# Designing a minibinder for a FinO-like protein

The target is a fertility inhibition FinO-like protein from Acaryochloris, possibly a single domain of it.

Target sequence: MATAANIQITCKISEIPKSKIVNGLVEFYLTENNQAVIVRVKPKQFKKLTDHQFEYWAASIVGKLGPVNARGFELLNPGIQVYPRKPKAGEAPNPSSNQTNPPSTGKKNLTEGVHFG

The starting binder has 78 residues: PPEPPPESKEDIERLLGVKLTPKDARTIIRIFRRLGVKAYVEGGTLNIRAETEEDFRLVRELGAIVERRRKIAAALNQ

This is the structural model for those sequences.
Amino acid sequence: MATAANIQITCKISEIPKSKIVNGLVEFYLTENNQAVIVRVKPKQFKKLTDHQFEYWAASIVGKLGPVNARGFELLNPGIQVYPRKPKAGEAPNPSSNQTNPPSTGKKNLTEGVHFG
Amino acid sequence: PPEPPPESKEDIERLLGVKLTPKDARTIIRIFRRLGVKAYVEGGTLNIRAETEEDFRLVRELGAIVERRRKIAAALNQ
């Protein structure tokens, strides 16, 4: 069928958006204040944003232009792809996920809940 | 093979609502590119890359125009 005649929108992001679960889907907005792109994806798609290992990254969110409302527009059938990018000179790594993966060299987890020092 | 006759509002709205003429697509592309937004046609689909909040606003305005055209077409078919 000719749904491919629609307008396709590709959004680029470098930060993980705040999200919530709605009816089994991960719902998030690319901007929250003035103009929102409304995105609803299966959890597996959203995990692409949180489970990658790139220090410098961006992601594409691709979908068809959908309904418009006062706040923005919705992407239909969105897909997510994360890719590495080259840092700009002096740029700190993206705050991509909640991971701060310091090198773990210690492994002696002795006590918890007891004050032995 | 001969096309079935378009006898319903849904058929007319389908023809008008989501399909852009090549002229429409070229106009949209020219406008978006002049505003610094990458836009092009690929595989019969108009593609727009939106990266900033201003880009999203422009896309929303385009969406509103498309929806208005559908509503006008439906009203004219009364």

The target site comprises a strand running from Ile7 to Cys11, strand residues around Leu65, Val68 and Phe73, and neighboring loops. All structures and binding outcomes here are computed, and none has been checked by experiment.

Each design is made from the best design so far and compared with it. Mutated residues always belong to the binder.

## Design 1: Glu51→Gln + Ala64→Phe

Loop residue Glu51 rests against target Lys12, while Ala64 in helix 3 grazes target Val68. What do a neutral amide and an aromatic ring change?

Result: Predicted binding is about the same, and neither mutation is kept. Phe64 covers target Val68 and Asn69, but Gln51 loosens from Lys12, so gains and losses may cancel.

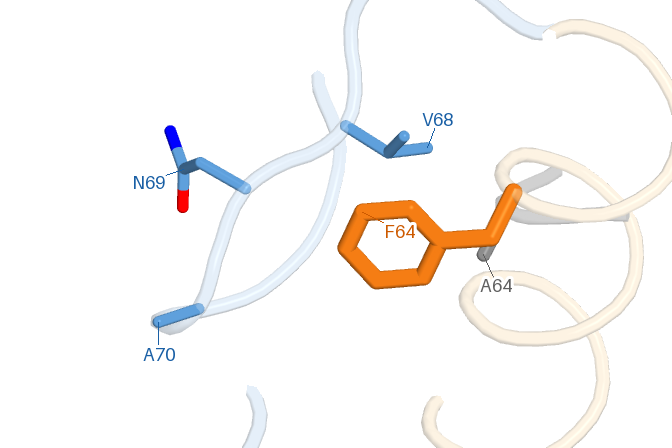
Ala64→Phe near target Val68, Asn69 and Ala70, with the old side chain gray, the new one orange and target residues blue. These views use one predicted model apiece and draw its polar contacts as dashes; the discussion ignores those that don't recur across predictions.

## Design 2: Asn47→Ile + Glu53→Asp + Arg57→Tyr

Asn47 in strand 2 hydrogen-bonds to target Gln8. In helix 3, Glu53 touches target Thr31 and bonds to Asn34, while Arg57 has no lasting partner. How does this trio fare?

Result: The calculation disfavors it. Asp53 bonds to target Thr31 and Tyr57 meets Gln35. Ile47 still touches Gln8 but cannot hydrogen-bond through its side chain, a possible cost.

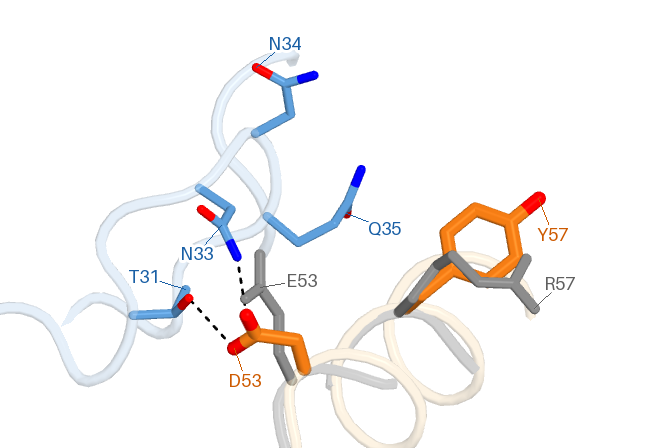
Glu53→Asp and Arg57→Tyr beside target Thr31, Asn33, Asn34 and Gln35.

## Design 3: Lys19→Ile + Leu20→Ala + Glu53→Asp

In a binder loop, Lys19 is free of the target and Leu20 leans on target Ile7. What if both change while Glu53, the partner of target Asn34, shortens?

Result: The calculation shows no clear preference, so the starting design stays. Ile19 and Ala20 skim target Ala4, and Asp53 skims Thr31 and Asn33. The lost contacts appear dispensable.

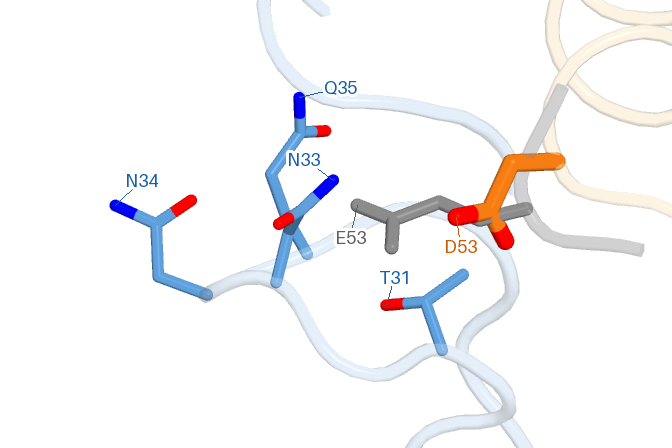
Glu53→Asp near target Thr31, Asn33 and Asn34.

## Design 4: Pro1→Asn + Leu46→Ile + Ala50→Pro

Pro1 makes no steady contact. Strand residue Leu46 touches target Ile7 and pairs its backbone with Gln8, while loop residue Ala50 makes backbone bonds to target Thr10 and Lys12. What follows from reshaping this stretch?

Result: The modelled interface improves, and all three mutations carry forward. Ile46 adds a backbone bond to target Asn6, Pro50 trades its bonds for packing against Ile9, and Asn1 stays free. Isoleucine suits strands and proline stiffens loops, but neither effect is isolated.

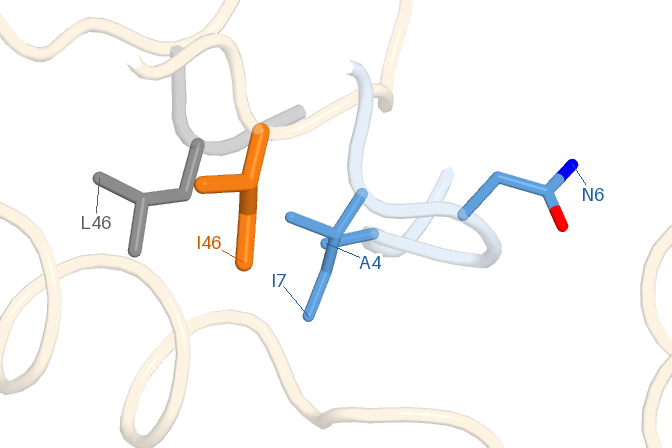
Leu46→Ile beside target Ala4, Asn6 and Ile7.

## Design 5: Lys23→Ser + Arg70→Glu

Neither Lys23 in helix 2 nor Arg70 in helix 3 steadily touches the target. Does replacing these positive side chains matter?

Result: This design is predicted to bind better and becomes the best design so far. Glu70 lies against target Thr3 and Ala4 and bonds to the backbone of Ala4 and Ala5. A carboxylate suits exposed backbone NH groups, making this the likelier cause, although the noncontacting Ser23 may contribute.

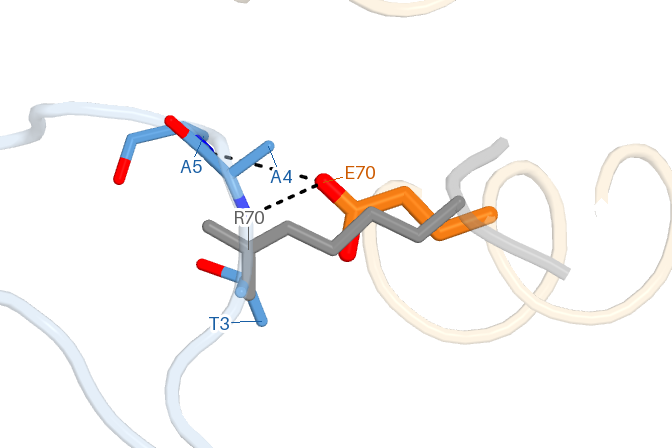
Arg70→Glu beside target Thr3, Ala4 and Ala5.

## Design 6: Ile12→Leu + Ile46→Leu + Pro50→Ala

Ile12 in helix 1 has no target partner, whereas Ile46 touches target Ile7 and Pro50 touches Ile9. What happens when positions 46 and 50 revert alongside a change at 12?

Result: Predicted binding holds level, and nothing is adopted. Leu12 stays free, Leu46 keeps the strand contacts, and Ala50 regains its backbone bond to target Thr10. This leaves the source of Design 4's gain uncertain.

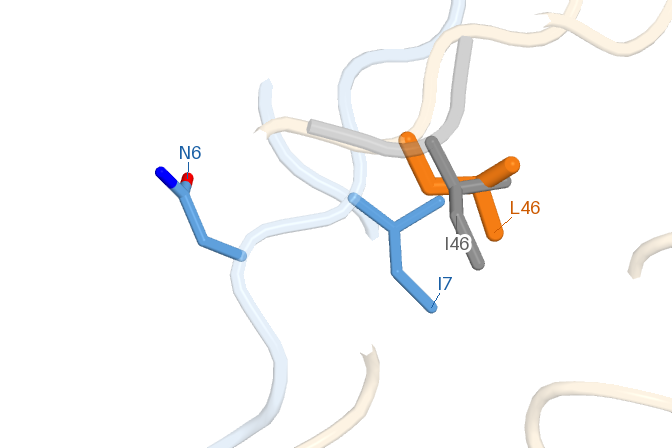
Ile46→Leu next to target Asn6 and Ile7.

## Design 7: Phe56→Tyr + Gly63→Tyr + Glu67→Met

Along helix 3, Phe56 nestles among target Cys11, Thr31, Ala36, Val37 and Phe73. Gly63 grazes target Leu65 and Val68, while Glu67 touches Pro67 and bonds to the Val68 backbone. How does a more aromatic, uncharged face fare?

Result: The modelled interface deteriorates sharply, and the binder shifts. Tyr56 keeps the same neighbors, Tyr63 spreads across target Leu65 through Val68, and Met67 loses contact. Crowding at 63, a hydroxyl in a largely nonpolar site or the missing hydrogen bond could each be responsible.

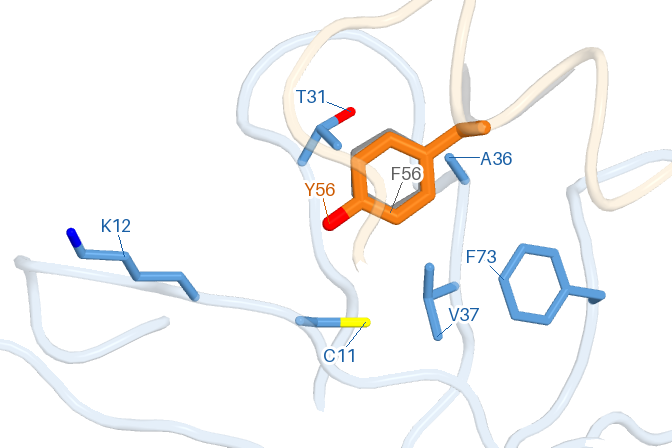
Phe56→Tyr among target Cys11, Lys12, Thr31, Ala36, Val37 and Phe73.

## Design 8: Leu16→Asp + Asn47→Gln + Glu67→Tyr

Leu16 in helix 1 covers target Ile7, Asn47 bonds to Gln8, and Glu67 holds the Val68 backbone. What does changing all three contacts do?

Result: The mutations are predicted to impair binding. The binder moves, Gln47 retains its bond, and Tyr67 bonds to the backbone of target Leu65 instead. Asp16 leaves Ile7, plausibly because a charge is a poor partner for that hydrophobic side chain.

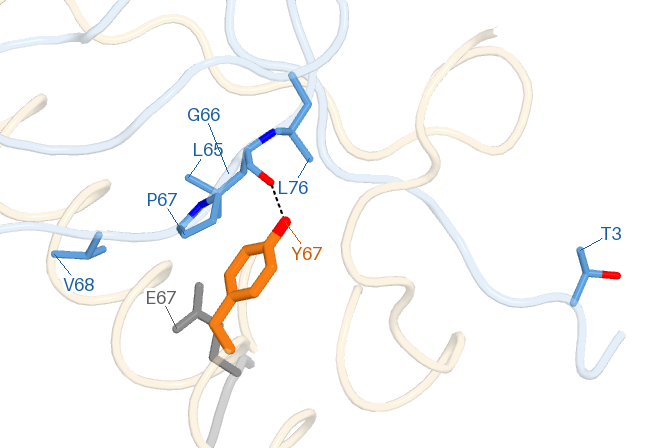
Glu67→Tyr near target Thr3, Leu65, Gly66, Pro67 and Val68.

## Design 9: Phe56→Ala + Ala64→Phe

Phe56 occupies the patch around target Val37 and Phe73, and Ala64 brushes Val68. What if ring and methyl group trade places?

Result: Predicted binding is worse. Phe64 again meets target Val68 and Asn69, while Ala56 abandons the patch and touches target Phe116. Since Phe64 was tolerated in Design 1, losing the ring at 56 is the probable cause.

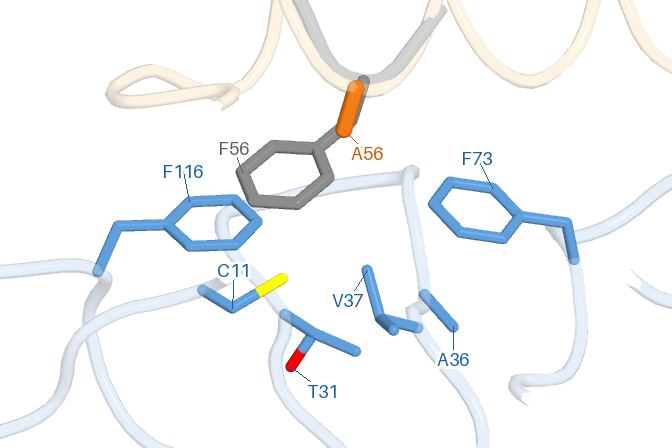
Phe56→Ala with target Cys11, Thr31, Ala36, Val37, Phe73 and Phe116.

## Design 10: Arg49→Glu + Glu53→His + Arg60→Gly

Loop residue Arg49 touches target Thr10, and Glu53 bonds to Asn34. Arg60 in helix 3 lies along target Val68, Ala70 and Gly72, bonding to the backbone of Asn69 and Ala70. How does rearranging these charges play out?

Result: The calculation strongly disfavors it. Glu49 still touches Thr10, but His53 and Gly60 make only glancing contact. Glycine removes arginine's packing and hydrogen bonds and can weaken a helix, making it the leading suspect.

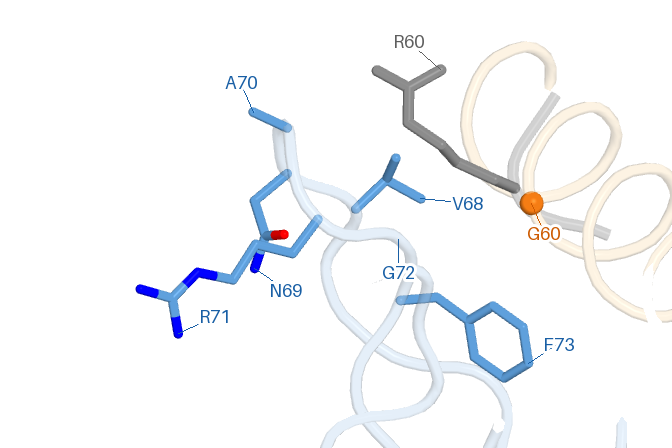
Arg60→Gly beside target Val68 through Phe73.

## Design 11: Ile48→Tyr + Arg60→Leu + Glu67→Tyr

Strand residue Ile48 touches target Ile7 and Ile9 and pairs with the backbone of Gln8 and Thr10. Arg60 and Glu67 bond to the target backbone from Val68 to Ala70. What do uncharged replacements bring?

Result: This design is predicted to bind far worse. Tyr48 preserves the strand contacts, Leu60 touches target Val68, Gly72 and Phe73, and Tyr67 touches Pro67. Both helix positions lose their hydrogen bonds, which packing apparently cannot replace, though Tyr48's bulk may also matter.

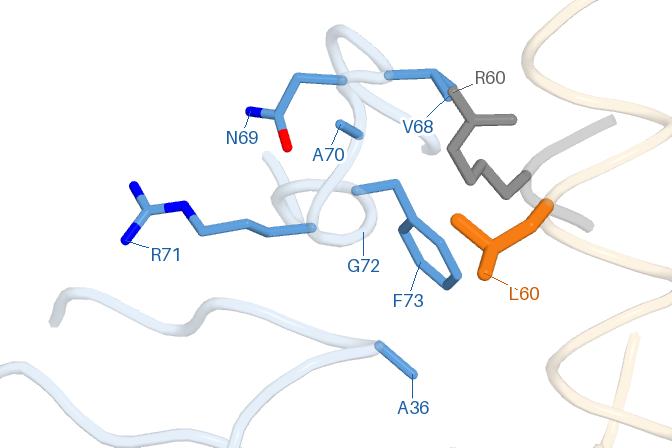
Arg60→Leu near target Ala36 and Val68 through Phe73.

## Design 12: Ile46→Tyr + Asn47→Tyr

Ile46 rests on target Ile7, and Asn47 bonds to Gln8. How does the strand respond to adjacent rings?

Result: Predicted binding falls steeply. Tyr46 keeps the strand pairing and reaches target Ala5, but Tyr47 touches Gln8 without bonding. Binder Leu16 leaves target Ile7 and binder Glu70 loses its bond to Ala4, suggesting that the rings disturb their surroundings.

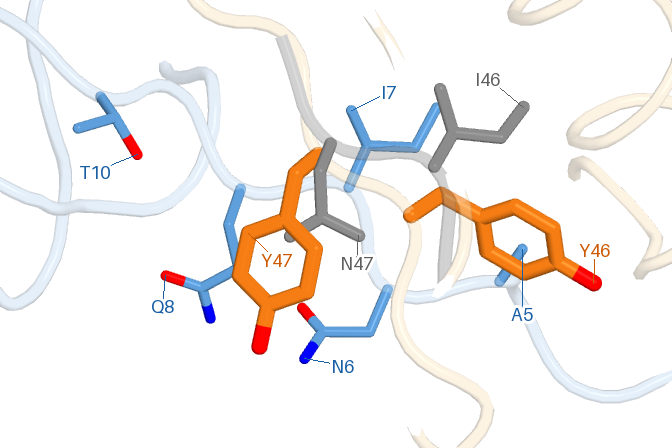
Ile46→Tyr and Asn47→Tyr along target Ala5, Asn6, Ile7, Gln8 and Thr10.

## Design 13: Thr45→Lys + Glu67→Asp

Thr45 in strand 2 touches target Asn6, and Glu67 reaches the Val68 backbone. What if the first lengthens and the second shortens?

Result: The modelled interface is much poorer, with the binder repositioned. Lys45 still touches Asn6, but Asp67 only brushes target Pro67 and Val68. Aspartate seems too short to make the bond, although lysine may share the blame.

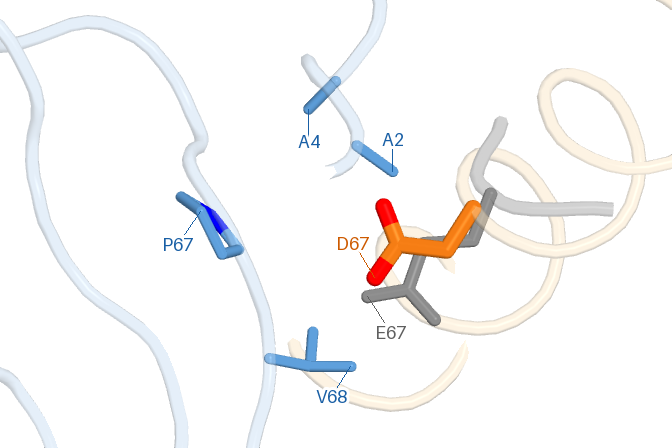
Glu67→Asp near target Ala2, Ala4, Pro67 and Val68, with the old binder superimposed on the new pose.

## Design 14: Ile46→Val + Val59→Thr

Ile46 contacts target Ile7, while Val59 in helix 3 contacts target Leu65 and Phe73. What does reducing their hydrophobic surface do?

Result: The prediction is essentially unchanged, and the best design so far stands. Val46 keeps its contacts, while Thr59 retains Phe73 but loses Leu65. Both remain branched near the backbone, which may preserve enough of the fit.

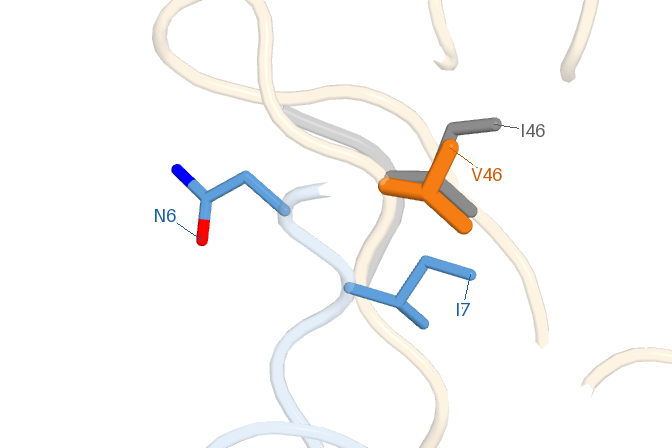
Ile46→Val beside target Asn6 and Ile7, with the old binder superimposed on the new pose.

## Design 15: Glu53→Leu + Glu70→Asp

Glu53 bonds to target Asn34, and Glu70 to the backbone of Ala4 and Ala5. How do a nonpolar residue and a shorter acid compare?

Result: They are disfavored by the calculation. The binder shifts, Leu53 skims target Glu32 and Asn33, and Asp70 loses contact. Because the Asn34 bond seemed expendable in Design 3, lost reach at 70 is the likelier explanation.

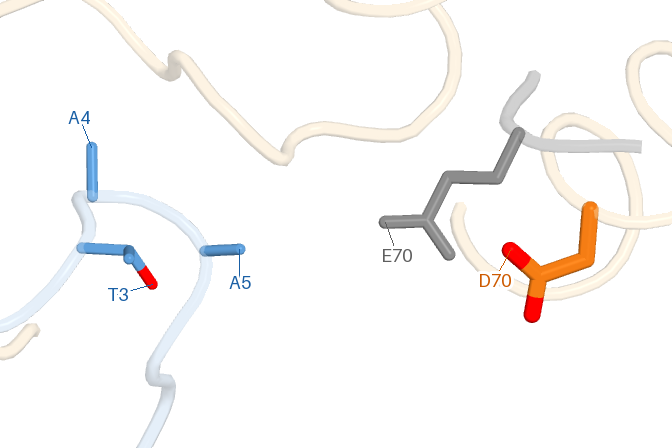
Glu70→Asp near target Thr3, Ala4 and Ala5.

## Design 16: Glu53→Gly + Ala64→Ser + Glu67→Tyr

Glu53 bonds to target Asn34, Ala64 grazes Val68, and Glu67 bonds to the Val68 backbone. What comes of replacing these helix residues together?

Result: The modelled interface deteriorates. Gly53 makes a backbone bond to target Glu32, Ser64 still grazes Val68, and Tyr67 bonds to the Leu65 backbone instead. Binder Phe56 also slips off target Cys11 and Phe73, so a less well seated helix may be the cause.

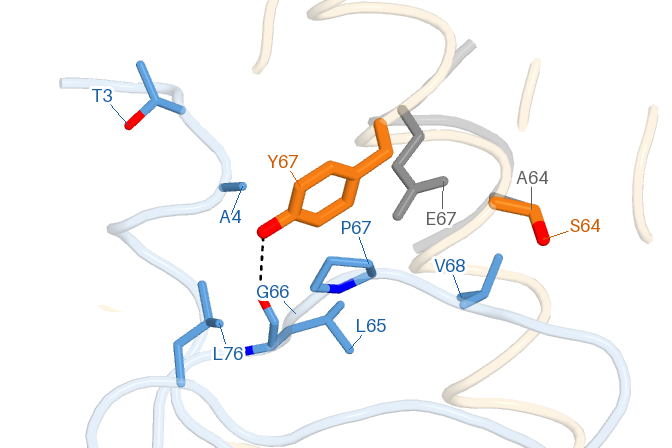
Glu67→Tyr and Ala64→Ser near target Thr3, Ala4 and Leu65 through Val68.

## The final design

Design 5 is the best overall, combining Pro1→Asn + Lys23→Ser + Leu46→Ile + Ala50→Pro + Arg70→Glu. It is predicted to bind far better than the starting design, with a confidently modelled interface.

Final sequence: NPEPPPESKEDIERLLGVKLTPSDARTIIRIFRRLGVKAYVEGGTINIRPETEEDFRLVRELGAIVERREKIAAALNQ

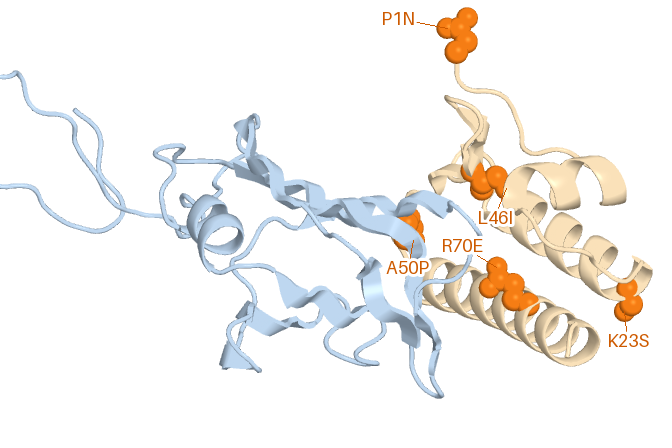
The final complex, with the target pale blue, the binder pale orange and side chains that differ from the start as orange spheres.

## What this target wants from a binder

The predictions favor a binder strand that pairs with the backbone of target Gln8 and Thr10. Aliphatic side chains suit binder positions 16, 46 and 48 around target Ile7, with Ile, Leu or Val all acceptable at 46. An amide at 47 supplies a hydrogen bond to target Gln8.

On helix 3, they favor Phe56 in the largely nonpolar patch around target Val37 and Phe73, together with long, charged side chains that reach the target backbone: Arg60 to Asn69 and Ala70, Glu67 to Val68, and Glu70 to Ala4 and Ala5. Binder positions 20, 53, 59 and 64 appear more forgiving.

Since mutations came in groups, individual roles remain inferences. The calculations nonetheless argue against tyrosines in the pairing strand, a charge at 16, a small residue at 56, shorter acids at 67 or 70, and exchanging the backbone hydrogen bonds of Arg60 or Glu67 for extra packing.